# Mutations in a minibinder against a C2 domain-containing protein

The target is a C2 domain-containing protein from Mesangiospermae.

Target sequence: MSSPTRTPPSLGGRSPMSMMENLLGLLRIRVKRGVNLAVRDVRSSDPYVVVKMAKQKLKTRVIKKDVNPEWNEDLTLSVSDPSIPVKLTVYDHDTFSKDDKMGDAEFDIKPFIEALKMNLQGLPSGTVITRVQPSRQNCLVEESCVIWSEDRVVQDMCLRLRNVECGEVEIQLQWINLPGSKGL

Starting minibinder sequence: QSFKDKLTSENRAIFNLLAEAYKEYAEKGLFEEKFEEFYNATAEYFEEEGIDKDELLKEIEKYVKEQ

Structure prediction before any mutation:
Amino acid sequence: MSSPTRTPPSLGGRSPMSMMENLLGLLRIRVKRGVNLAVRDVRSSDPYVVVKMAKQKLKTRVIKKDVNPEWNEDLTLSVSDPSIPVKLTVYDHDTFSKDDKMGDAEFDIKPFIEALKMNLQGLPSGTVITRVQPSRQNCLVEESCVIWSEDRVVQDMCLRLRNVECGEVEIQLQWINLPGSKGL
Amino acid sequence: QSFKDKLTSENRAIFNLLAEAYKEYAEKGLFEEKFEEFYNATAEYFEEEGIDKDELLKEIEKYVKEQ
């Protein structure tokens, strides 16, 4: 403890932590790969992905000189309000100058969360629970299905990057239940 | 920072939640019971990575102090 004499007394639980009371669980976002990402440094780029949701900000490692990077890296968010969109931005890392943006996207996790709330069991692996269509209001390149696979719900997404001349990012959503949380 | 880098992505998320709860507890002197409940409920996940409860608490305190 940075302040042993300030160890709070046992307060009897009068005011529980709001964070745990509203916490639904953890969203694992596998950032799989970028596809045909924009060039920002001579003939290539050193891309990494930043994911934001509410006040949370997470980033992948940098992959040098690759406009088709395969990160396959998990970024895990805590989720209390599923109505908040997840924002994704790709950057070009530069050691000696400010990192340039290589486009951005956002996605809605509500269809994924609603599928989880169905609490389906005993379905064959590969069963489609719901389908999310590309539209002018989202960044989906193609239909994204929420699927029951290997005793869990997953959703793959291919996101078209905005504010850039080209590029897509492929991700997969998974859910992790957490003891001590409100749950779904 | 180097401690968090050794964690799985899930345990980094849990650690961040613990750190936020600890900071509120330390700054306001309230909610000790709920911090302890969450800390105890999640300690097993860290033990699976070879981090015991005492080490976890020390790292939470260190991280919050450095913020």

All structures and changes in binding described here are computational predictions, and none has been confirmed by experiment.

## Y22V

With Y22V, predicted affinity is much lower, and the starting design is retained. Position 22, in the binder's first helix, makes no lasting contact with the target as either tyrosine or valine, yet the binder shifts position. A small, β-branched residue may support the helix or the fold less well than the aromatic ring does.

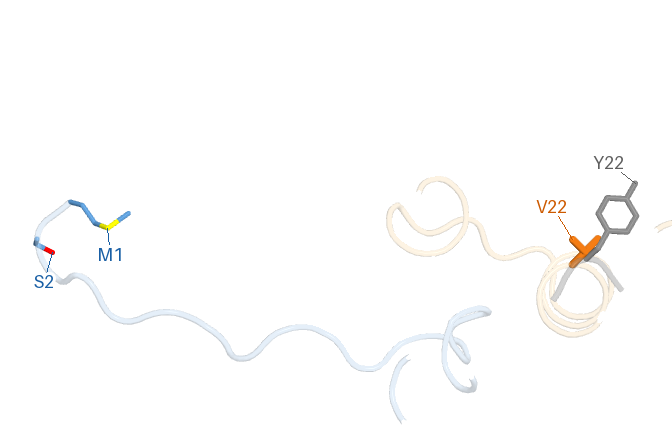
Y22V with target Met1 and Ser2, showing the old side chain in gray, the new one in orange and target residues in blue. In every panel, a dashed line is a polar contact in that particular model; the text counts only contacts that most of the models share.

## L17F + G29R

The L17F + G29R mutant is expected to be a weaker binder and is set aside. In the first helix, Leu17 rests against target Leu23 and Ser78, whereas Phe17 meets Met19, Met20 and Leu23. Loop position 29 stays clear of the target before and after. As the binder moves, its Phe38 gains target Leu23 and its Lys34 loses target Met17. Either the bulkier ring or the loss of a flexible loop glycine could be responsible.

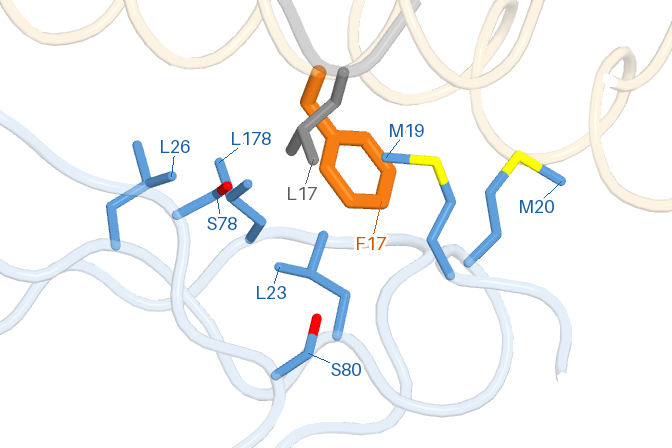
L17F with target Met19, Met20, Leu23, Leu26, Ser78 and Leu178.

## F38M

F38M reduces predicted binding, so Phe38 stays. From the second helix, this ring bridges target Met20 and Leu178. Methionine keeps Met20 but exchanges Leu178 for Met17, and the repositioned binder forms a hydrogen bond from Tyr25 to the backbone of target Pro16. A broad, rigid ring probably spans the two hydrophobic patches better than a flexible chain.

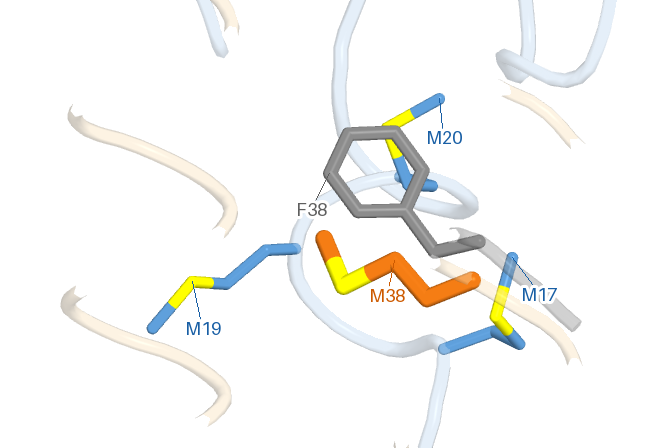
F38M with target Met17, Met19 and Met20, the old binder superposed on the new pose.

## Y45F

The Y45F mutant is predicted to bind more tightly and becomes the best design so far. Both rings, projecting from the second helix, lie against target Leu178 and Pro179, so the contacts alone do not explain the gain. Removing the hydroxyl plausibly suits this nonpolar loop, where it has no hydrogen-bond partner on the target.

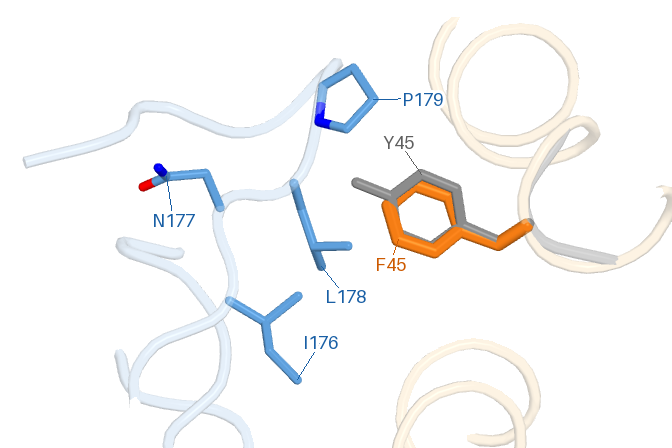
Y45F with target Ile176, Asn177, Leu178 and Pro179, the old binder superposed on the new pose.

## E10D

Predicted affinity is higher with E10D, which is carried forward alongside Y45F. In the first helix, Glu10 touches target Ile176 and forms a salt bridge with Arg28, but also lies near the negatively charged Asp74. The shorter aspartate preserves the salt bridge, avoids that close approach and hydrogen-bonds to target Thr76. The benefit probably comes from placing the same charge more precisely on the target's strands.

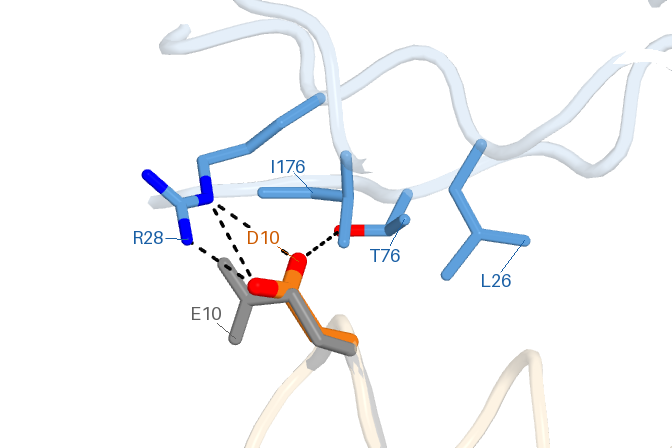
E10D with target Leu26, Arg28, Thr76 and Ile176.

## S9I + A41Q

The predicted effect of S9I + A41Q is negative, and neither mutation is kept. Ser9, in the first helix, touches target Asp74 and hydrogen-bonds to Thr76; isoleucine contacts Asp74, Leu75 and Thr76 but cannot make that bond. In the second helix, Gln41 retains alanine's contact with target Pro179 and adds a hydrogen bond to the Gly180 backbone. Losing serine's polar interaction is a plausible cost, although the two mutations cannot be separated.

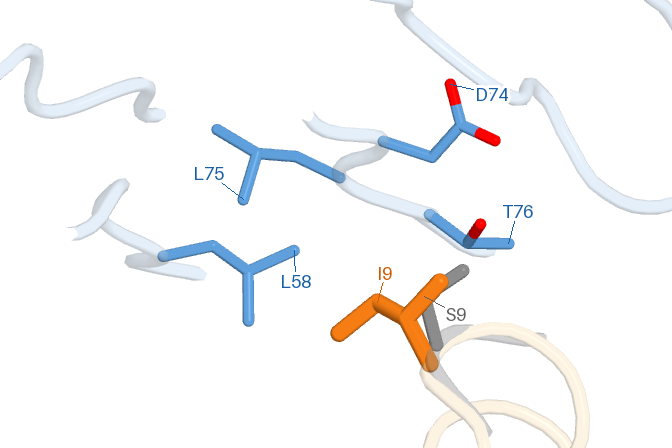
S9I with target Leu58, Asp74, Leu75 and Thr76.

## L17F

Introduced alone into the best design so far, L17F leaves predicted binding essentially unchanged and is not adopted. The ring again gives up target Ser78 and contacts Met19, Met20 and Leu23. The binder shifts, bringing its Phe31 to target Pro16 and its Phe38 to Leu23, while its Glu24 leaves Pro16. This apparently even exchange casts suspicion on G29R in the earlier pair, though that pair was tested without Y45F and E10D.

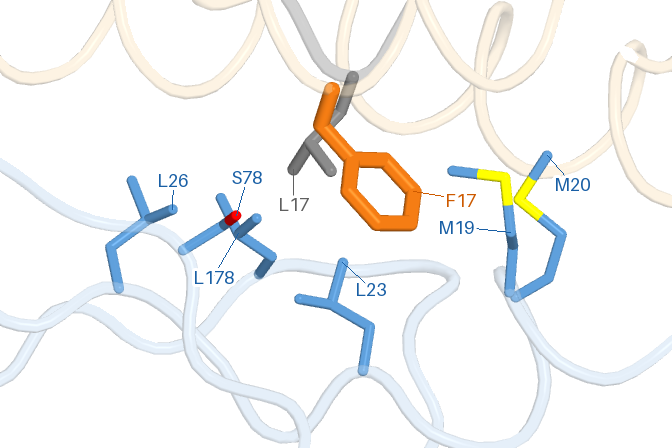
L17F with target Met19, Met20, Leu23, Leu26, Ser78 and Leu178.

## A21L + A41L

Predicted binding is improved by A21L + A41L, and this mutant becomes the best design so far. Ala21, in the first helix, only grazes target Met17 and Met20, whereas leucine settles against Met20. At position 41, leucine maintains the contact with target Pro179. The binder moves, and its Phe38 loses target Gly180. Larger hydrophobic side chains may fill the space at these nonpolar sites better, but neither mutation can be credited individually.

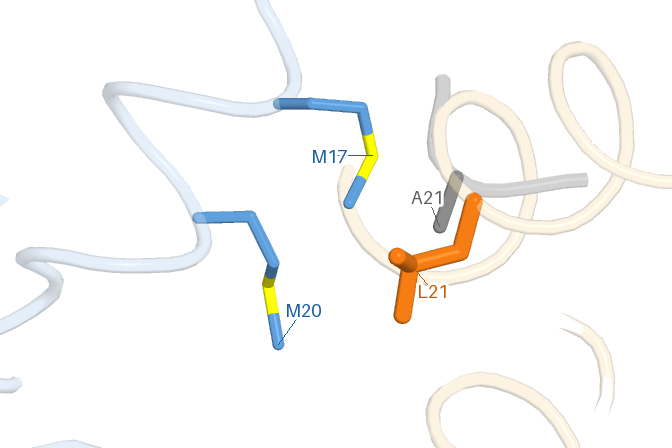
A21L with target Met17 and Met20.

## N40S

N40S is predicted to bind more weakly and is discarded. Neither residue at this second-helix position has a stable target contact. Elsewhere, binder Leu21 trades target Met20 for Met19, and Phe31 loses Met17. Binder Thr42 gains target Leu178, and Tyr25 hydrogen-bonds to the Pro16 backbone. The cost may lie in the altered fit against the target's methionines, but how serine would cause this is unclear.

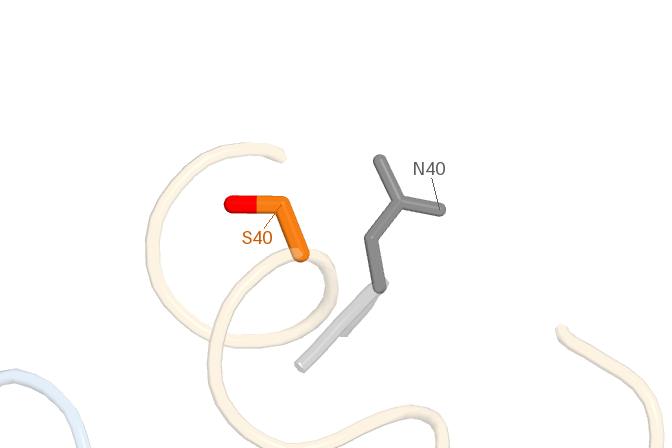
N40S, with no target residue near enough to be drawn.

## F31Q

F31Q makes no appreciable difference to predicted affinity, and Phe31 is retained. Both side chains reach target Met17 from the loop between the binder's helices. Glutamine's methylene groups may supply enough surface for a contact that does not seem to require a ring.

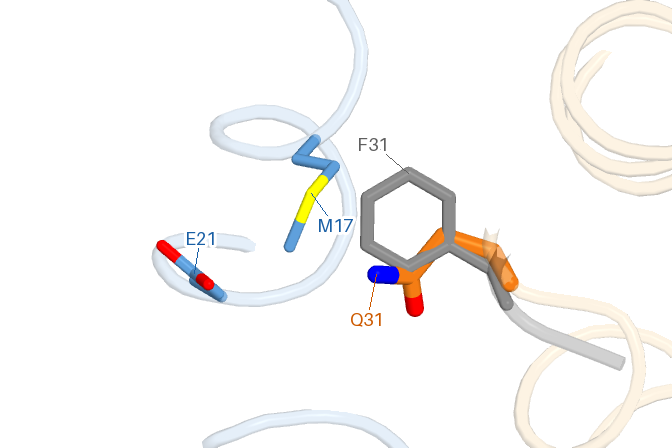
F31Q with target Met17 and Glu21.

## Y25A

Predicted binding is about the same with Y25A, so the best design so far stands. Neither tyrosine nor alanine at this first-helix position engages the target consistently. The hydrogen bond that Tyr25 makes to target Pro16 in some other mutants is absent from this parent, which may be why the ring is dispensable.

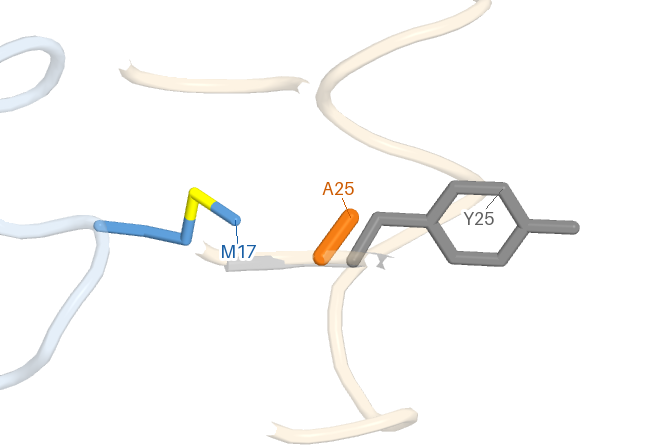
Y25A with target Met17.

## K28Q

Predicted affinity is lower for K28Q, which is not carried forward. Position 28, late in the first helix, lacks a persistent target contact with either residue. Nevertheless, binder Leu21 loses target Met20 and Phe31 loses Met17, while binder Leu41, Thr42 and Phe45 gain Gly180, Leu178 and Ile176, respectively. As with N40S, added contacts elsewhere do not appear to compensate for those lost at the methionines. The link to removing lysine's charge remains unexplained.

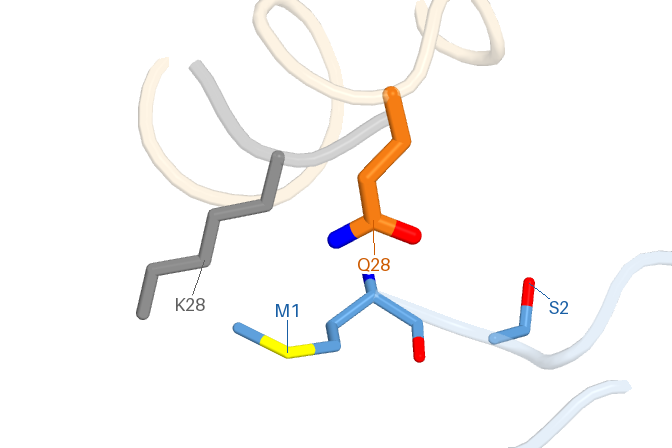
K28Q with target Met1 and Ser2, the old binder superposed on the new pose.

## L17I + K28Q

L17I + K28Q is expected to be a weaker binder than the best design so far and is dropped. Leu17 now contacts target Met20 and Ser78; isoleucine keeps Ser78 but meets Met19 instead of Met20. Gln28 remains off the interface, and binder Phe31 again loses target Met17. Because K28Q is unfavorable alone, the result does not show that isoleucine is itself harmful.

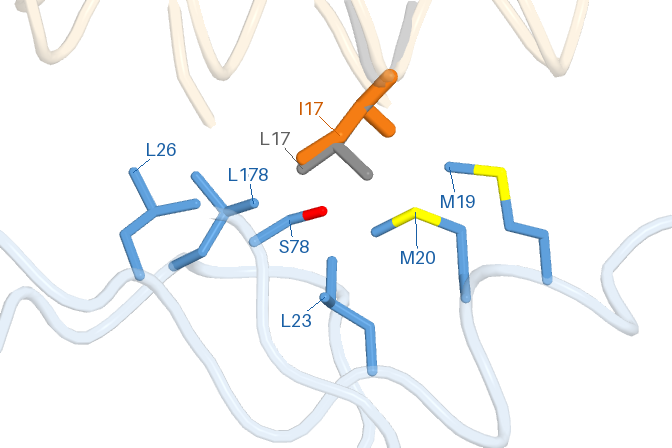
L17I with target Met19, Met20, Leu23, Leu26, Ser78 and Leu178, the old binder superposed on the new pose.

## D10Y

The predicted effect of D10Y is strongly negative, and Asp10 is kept. In the current design, aspartate pairs with target Arg28, hydrogen-bonds to Thr76 and touches Ile176. Tyrosine lies against Leu26 and Ile176 but forfeits both polar interactions, and binder Ile14 loses its own contact with target Leu26. Hydrophobic bulk appears to be a poor substitute for a well-placed carboxylate here.

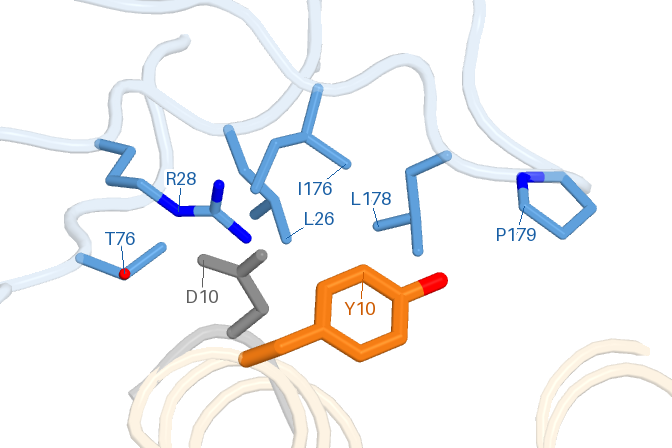
D10Y with target Leu26, Arg28, Thr76, Ile176, Leu178 and Pro179.

## L21M + Y25A

With L21M + Y25A, predicted binding is practically unchanged, and neither mutation is adopted. Met21 contacts target Met20 just as leucine does, and position 25 remains unengaged. Since Y25A is also neutral alone, leucine and methionine seem comparably suited to position 21.

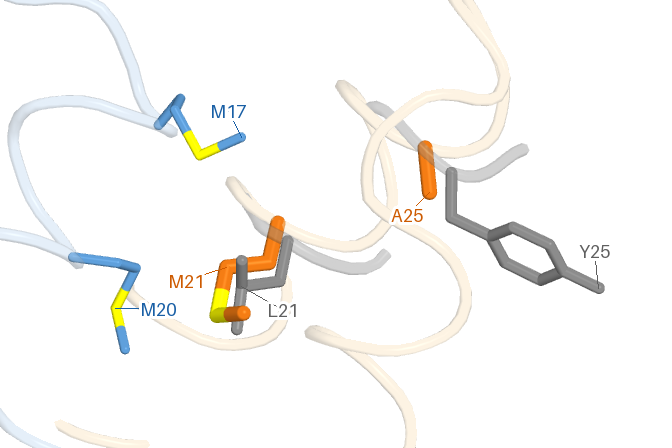
L21M + Y25A with target Met17 and Met20.

## Final design and requirements of the target

The best design overall is E10D + A21L + A41L + Y45F. It is predicted to bind much more tightly than the starting design, and its interface is modelled with confidence.

Final sequence: QSFKDKLTSDNRAIFNLLAELYKEYAEKGLFEEKFEEFYNLTAEFFEEEGIDKDELLKEIEKYVKEQ

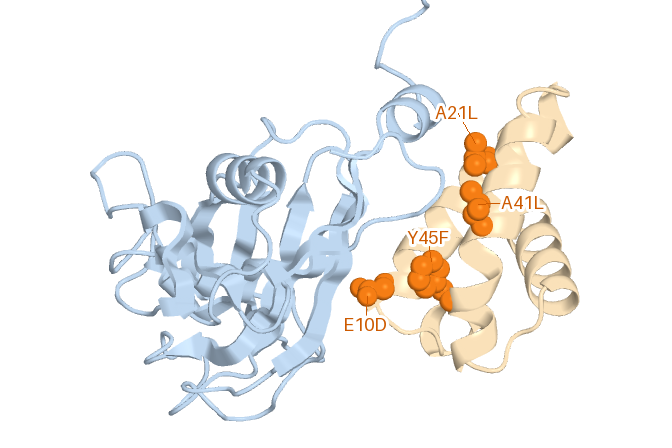
The final complex, with the target in pale blue, the binder in pale orange and the side chains that differ from the start as orange spheres.

On the target's strands, the predictions favor short polar side chains. Binder Asp10 pairs with Arg28 and hydrogen-bonds to Thr76, doing better than the longer glutamate and far better than tyrosine. Binder Ser9 also bonds to Thr76, although it was replaced only in a double mutant. Nearby, binder Ala13 and Ile14 cover target Leu26, but neither was varied.

Elsewhere, the predictions favor hydrophobic side chains. Phenylalanine at binder position 38 links target Met20 to Leu178, while Leu41 and Phe45 meet Pro179. Met20 is also contacted by binder Leu17, for which phenylalanine is tolerated, and Leu21, for which methionine appears equivalent. Position 31 can reach target Met17 with either phenylalanine or glutamine.

The predictions argue against removing the charge at binder position 10, replacing the ring at 38 with methionine, or restoring the hydroxyl at 45. They also discourage assuming that residues outside the interface are free to change: Tyr25 is dispensable, but the mutations tried at Tyr22, Lys28 and Asn40 all lower predicted affinity.